Interviewer: Which surface does this minibinder cover on its target, a DUF406 family protein from Ruminobacter?

The target sequence is: MADDILKDCGDECGCTMEIGTVINDNDCVFECELTGDRASVEGTFGRYAEEAKKVCESAAVTSEDSQSDGILTKKVRIEFSCTAENIIFQLRAKSL

The starting binder is: SSSSKKAELIKKAKKLLQELRRQNGGPDFSDRLIKMFIEELEKIDPEDIEEAIDTLKKKFGKKS

A model of the two together, with the target as the first chain:
Amino acid sequence: MADDILKDCGDECGCTMEIGTVINDNDCVFECELTGDRASVEGTFGRYAEEAKKVCESAAVTSEDSQSDGILTKKVRIEFSCTAENIIFQLRAKSL
Amino acid sequence: SSSSKKAELIKKAKKLLQELRRQNGGPDFSDRLIKMFIEELEKIDPEDIEEAIDTLKKKFGKKS
Repeated sequence: MADDILKDCGDECGCTMEIGTVINDNDCVFECELTGDRASVEGTFGRYAEEAKKVCESAAVTSEDSQSDGILTKKVRIEFSCTAENIIFQLRAKSL
Repeated sequence: SSSSKKAELIKKAKKLLQELRRQNGGPDFSDRLIKMFIEELEKIDPEDIEEAIDTLKKKFGKKS
């Protein structure tokens, strides 16, 4: 039973992913927001970037940082070459 | 019949991936990606395998 996880992935610590349900209109793009202290946010982002490249060598990993009164938010966007790679990435990230 | 539930679900996933490859013919179901799908499915619990199968059906299933 898959829920609408795309609507549930918010600004909580880290990004909780469900299989295949984090896919939006662009089925090959994974998006999430990492919020927390800088060390935790940077560590999680580094792991995501590394895993994404293992799934798709040409994956485009980008992020945008924003601050609001000392709170760091990193918006992560990973563009895969196809929808299947996005699903595989989410499976890998779930088992981390 | 009489395999573990996980092994049975993996067989179903393999069959589904082959069917989707026939129906779609696109890059999503190359031999490389099918192998990667199966490898990841073998690492997770049966409930998550069932969810992955449902997701594949929703995203790729029944294209005319």

Designer: Mainly a helix, where the target's Ala84, Ile87, Ile88 and Leu91 form a hydrophobic patch bordered by charged Glu85, Arg92 and Lys94. The binder's second and third helices cover it, and a loop meets its start. No binder here has been made or tested, so all structures and binding effects are predictions.

Interviewer: What does the opening round, P27Y/E51N/A52H, do?

Designer: It is predicted to weaken binding. In the binder's third helix, neutral Asn51 loses the salt bridge to target Lys94, while His52 still touches target Leu91. The binder shifts, and its loop residue Asp28 loses hydrogen bonds to the backbone of target Thr83 and Ala84.

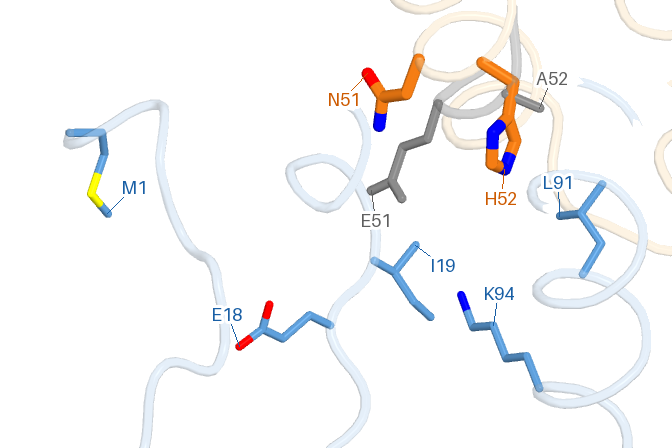
A52H and E51N near target Leu91 and Lys94, with old side chains gray, new ones orange and target residues blue. In every panel, a dashed line is a polar contact in that particular model; the discussion ignores those that don't recur across predictions.

Interviewer: And E8A/D28N/A52L, from the starting binder?

Designer: The modelled interaction gets stronger, making this the best design so far. Binder Asn28 keeps aspartate's backbone hydrogen bonds, and position 8 stays outside the interface. Leu52 may cover target Leu91 better than alanine does. The binder also shifts, so target Arg92 pairs with binder Glu39 and escapes the like charge of Lys43. No single swap can take the credit.

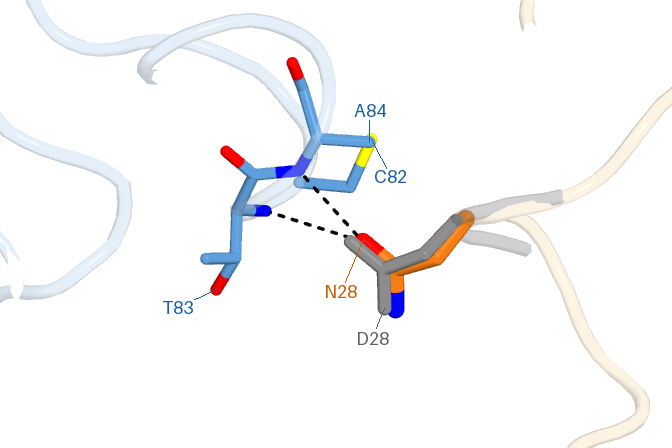
D28N beside target Cys82, Thr83 and Ala84.

Interviewer: Building on that, what about P27V/I44E/K59Y?

Designer: The predicted effect is strongly negative. Binder Tyr59 still touches target Ile23 but cannot replace lysine's salt bridge to target Asp27. The binder's new loop residue Glu44 pairs with target Lys94, but its Glu51 and Arg32 lose their salt bridges.

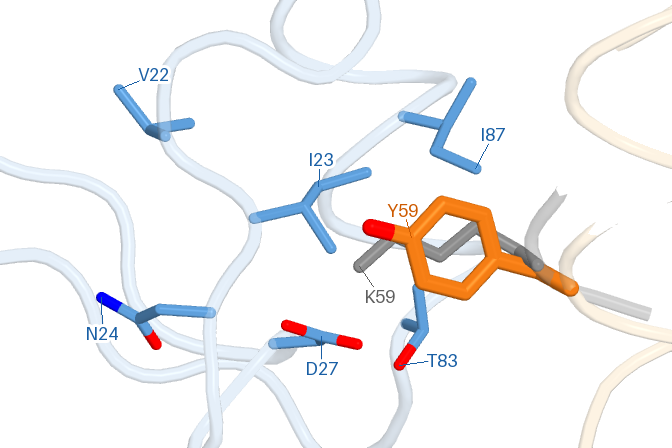
K59Y near target Ile23, Asp27 and Thr83.

Interviewer: How does A8E/N28A/L33F/K58E fare?

Designer: Predicted binding weakens sharply, and the binder has no reliable placement, so its contacts cannot be read. Alanine lacks the amide that lets binder Asn28 bond to the target backbone, and phenylalanine may crowd Leu33's spot beside target Glu85.

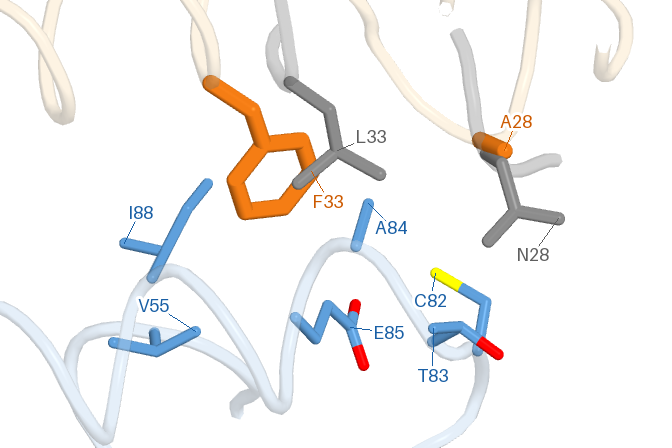
L33F and N28A near target Thr83, Ala84 and Glu85.

Interviewer: What happens with F37I/D48N/L56I/F60H?

Designer: The modelled interaction gets much weaker. Ile37, in the binder's second helix, meets the same hydrophobic patch with a smaller side chain. His60 loses phenylalanine's packing against target Thr83 and Ile87, and Asn48 touches target Lys94 without aspartate's salt bridge. Position 56 stays marginal. Poorer hydrophobic coverage plausibly contributes.

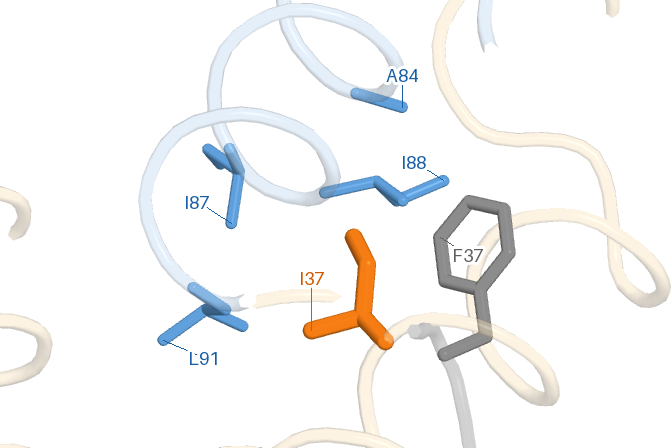
F37I against target Ala84, Ile87, Ile88 and Leu91.

Interviewer: And N28D/L33I/E39D?

Designer: Predicted binding is about unchanged, so these swaps are not kept. Binder Asp28 makes the same backbone bonds as asparagine, suggesting either suits the start of the target helix. Ile33 trades target Glu85 for Ala84 and Ile88, and the shorter Asp39 lets go of target Arg92.

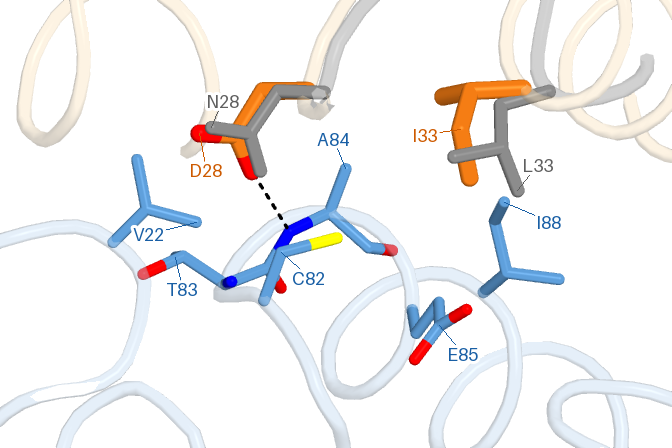
N28D and L33I near target Thr83, Ala84, Glu85 and Ile88.

Interviewer: What comes of L33V/E51W/K59V/F60N?

Designer: This round is predicted to weaken binding. Binder Trp51 spreads across target Ile87, Gln90, Leu91 and Lys94, and Val33 meets target Ala84. That apparently cannot repay the lost salt bridges from binder positions 51 and 59, Phe60's packing and Asn28's hydrogen bonds.

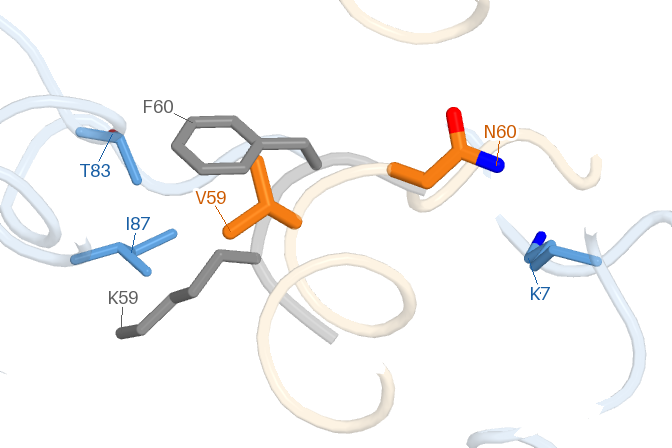
K59V and F60N near target Thr83 and Ile87, with the old binder laid onto the new pose.

Interviewer: What about L33F/E40K/E47I/T55G?

Designer: The predicted effect is large and negative, and the binder sits differently. Its Glu40 normally pairs with target Arg92, whereas Lys40 pairs with target Glu85, so the charge reversal may drive the rearrangement. Phe33 moves toward target Ile23 and Ile87, and Gly55 loses threonine's contact with that Ile87.

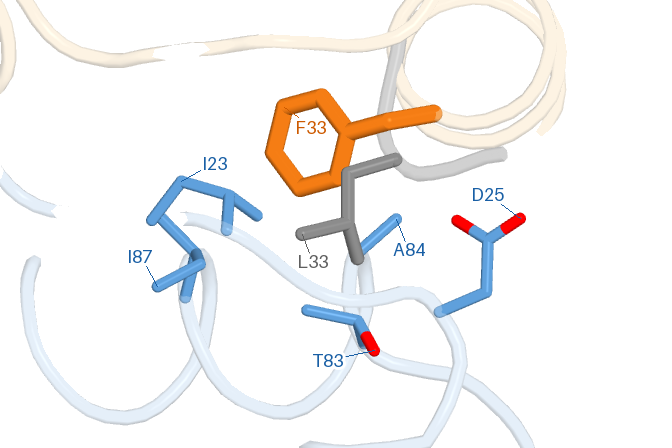
L33F near target Ile23, Thr83, Ala84 and Ile87, with the old binder laid onto the new pose.

Interviewer: And R32L/I44M/E51Y/L56E?

Designer: The modelled interaction becomes far weaker, with no dependable bound arrangement. The swaps remove the binder charges that pair with target Glu85 and Lys94, along with the arginine that bonds to target Val55's backbone. Glu56 may also put a charge uncomfortably near target Ile87.

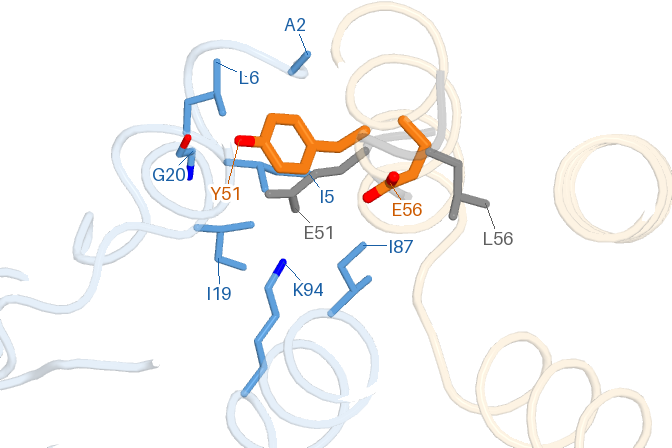
E51Y and L56E near target Ile87 and Lys94, with the variant laid onto the earlier pose.

Interviewer: How does F37Y/L52Y/K59M turn out?

Designer: It is predicted to weaken binding greatly. Binder Met59 keeps lysine's packing but loses the salt bridge to target Asp27. Both tyrosines stay on the hydrophobic patch, where burying their hydroxyls may be costly.

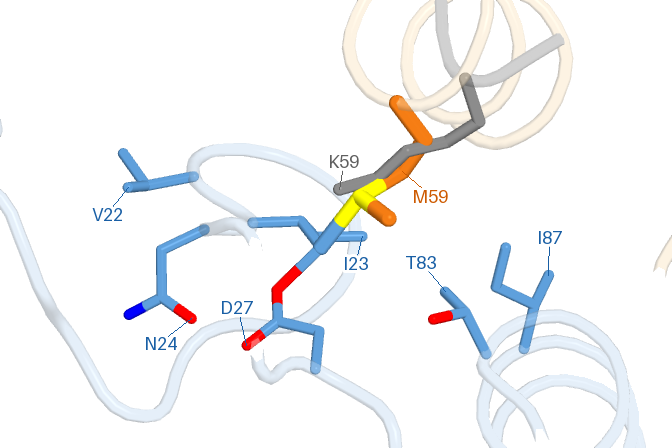
K59M near target Ile23, Asp27 and Thr83.

Interviewer: What does S4E/G25P/I38Y/E39D do?

Designer: It is predicted to strengthen binding and becomes the best design so far. The contacts do not explain why: none of the new residues steadily touches the target, Asp39 gives up the bridge to target Arg92, and binder Phe60 slips off target Ile87. Pro25 might stiffen the binder's loop, but that is conjecture.

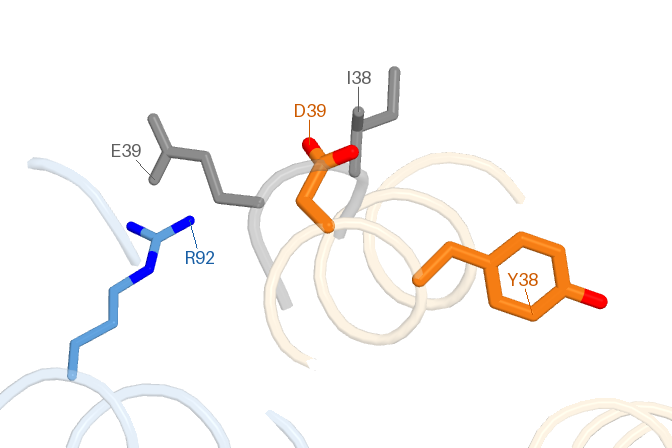
E39D and I38Y with target Arg92.

Interviewer: From that design, what about L33Y/K58R/F60A/K63R?

Designer: The modelled interaction gets much weaker. Binder Tyr33 adds a hydrogen bond to target Glu85, but Ala60 loses phenylalanine's contact with target Thr83, and the arginines offer little contact. Either the missing ring at 60 or the added bulk at 33 could be responsible.

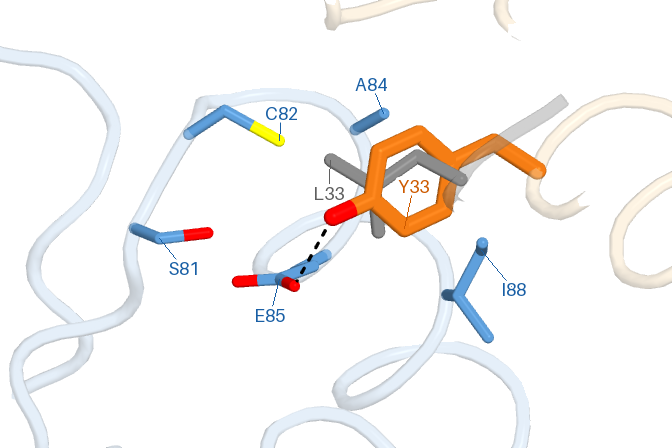
L33Y near target Cys82, Ala84 and Glu85.

Interviewer: And N28Y/F37Q/E40D/K58H?

Designer: The predicted effect is strongly negative, leaving the binder's position uncertain. The swaps replace its compact backbone partner at 28, make hydrophobic position 37 polar, and shorten the acid that reaches target Arg92. Any of these could hurt.

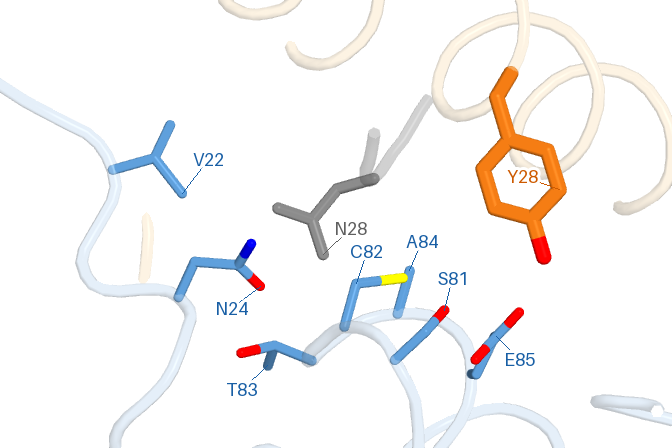
N28Y near target Cys82, Thr83 and Ala84, with the variant laid onto the earlier pose.

Interviewer: What follows from P27L/D54Y/K63H?

Designer: Predicted binding falls steeply. Binder Leu27 loses proline's contact with target Cys82, and neighboring Asn28 loses its backbone hydrogen bonds. Positions 54 and 63 make no lasting contact before or after, so proline may be holding the loop in shape.

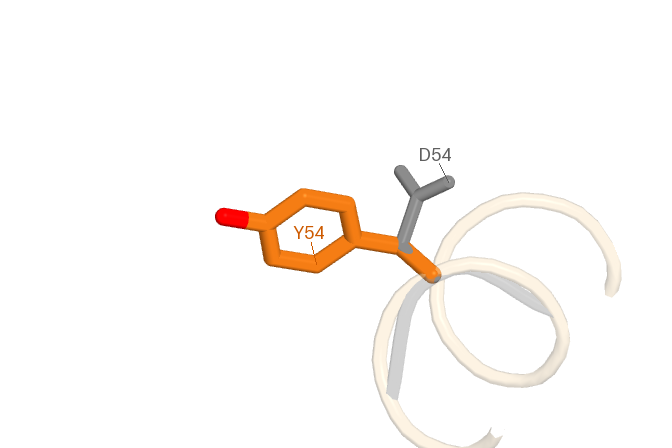
D54Y, with the old binder laid onto the new pose and no target residue close enough to draw.

Interviewer: How about L33M/E40H/E51M/K58G?

Designer: The modelled interaction weakens greatly. Binder His40 hydrogen-bonds to target Arg92 in place of a salt bridge, and Met51 only grazes target Lys94. The binder's Met36 and Phe37 also slip off target Ile88 and Ile87, respectively. The lost charge pairs may help align that packing.

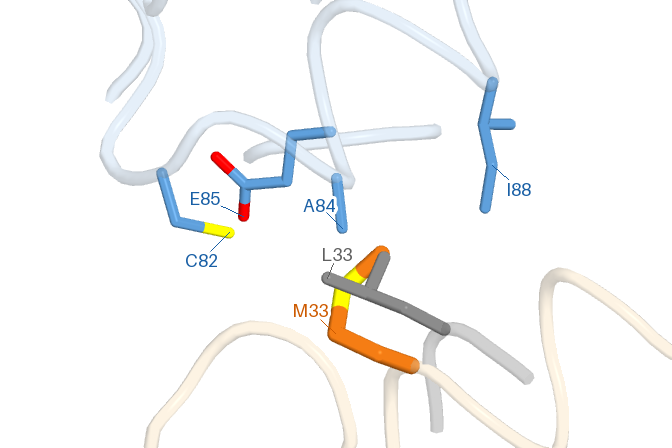
L33M near target Cys82, Ala84, Glu85 and Ile88.

Interviewer: And S3A/L33M/K58E?

Designer: Predicted binding holds about level, and the best design so far stays. Binder Met33 keeps target Glu85 and trades Ile88 for Ala84, while positions 3 and 58 remain off the interface. Methionine therefore looks tolerable, which points to the other swaps in the previous round.

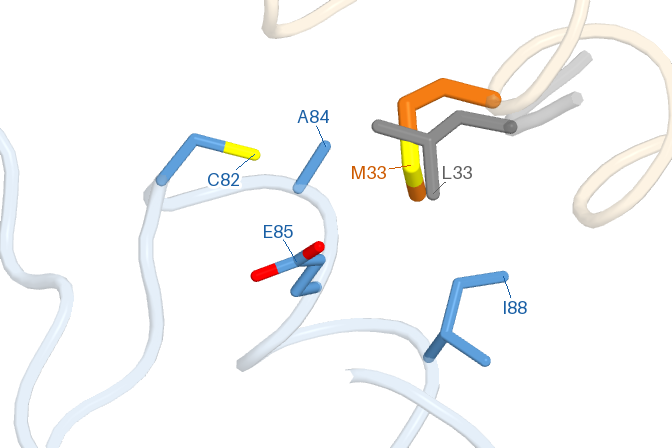
L33M beside target Ala84, Glu85 and Ile88.

Interviewer: What does P27L/M36Y/E40Y/L52F give?

Designer: A large negative predicted effect, with no trustworthy placement. Aromatic rings may overfill the sites where binder Met36 and Leu52 meet target Ile88 and Leu91. The binder also gives up its proline at 27 and its acid at 40.

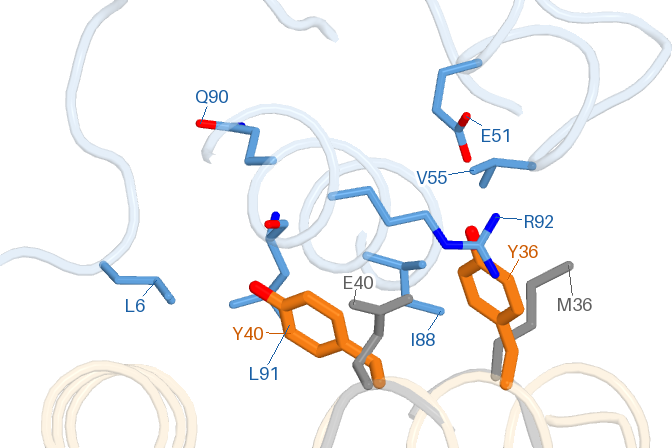
M36Y and E40Y near target Ile88, Leu91 and Arg92, with the variant laid onto the earlier pose.

Interviewer: Which design is best overall?

Designer: The one combining E8A/D28N/A52L with S4E/G25P/I38Y/E39D. It is predicted to bind far better than the start, with a confidently modelled interface.

Its sequence is: SSSEKKAALIKKAKKLLQELRRQNPGPNFSDRLIKMFYDELEKIDPEDIEELIDTLKKKFGKKS

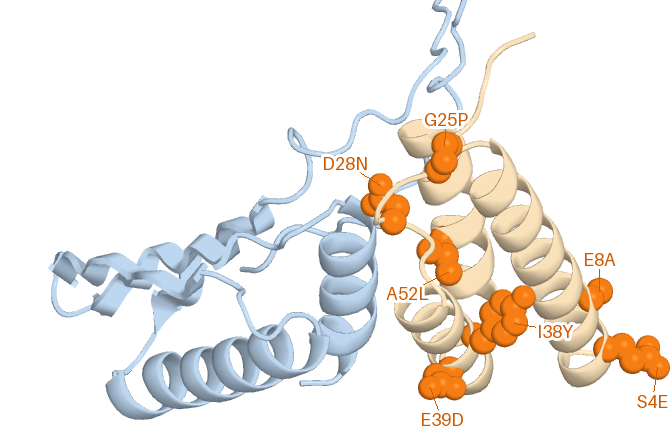
The final complex, with the target pale blue, the binder pale orange and side chains that differ from the start as orange spheres.

Interviewer: What does this target want from a binder?

Designer: The swaps come in groups, so each preference is an inference. The predictions favor a hydrophobic center, with binder Met36, Phe37 and Leu52 covering target Ala84, Ile87, Ile88 and Leu91, and binder Phe60 against target Thr83. Binder position 33 appears to accept leucine, isoleucine or methionine. In the loop, they favor Pro27 followed by asparagine or aspartate, bonding to the backbone at the start of the target helix.

Around the rim they favor complementary charges: binder Arg32 with target Glu85, Glu40 with target Arg92, Asp48 and Glu51 with target Lys94, and Lys59 with target Asp27. The bridge from binder position 39 looks dispensable. They disfavor neutralizing or reversing those other charges, putting aromatics at 33, and replacing the binder's Pro27, Phe37 or Phe60.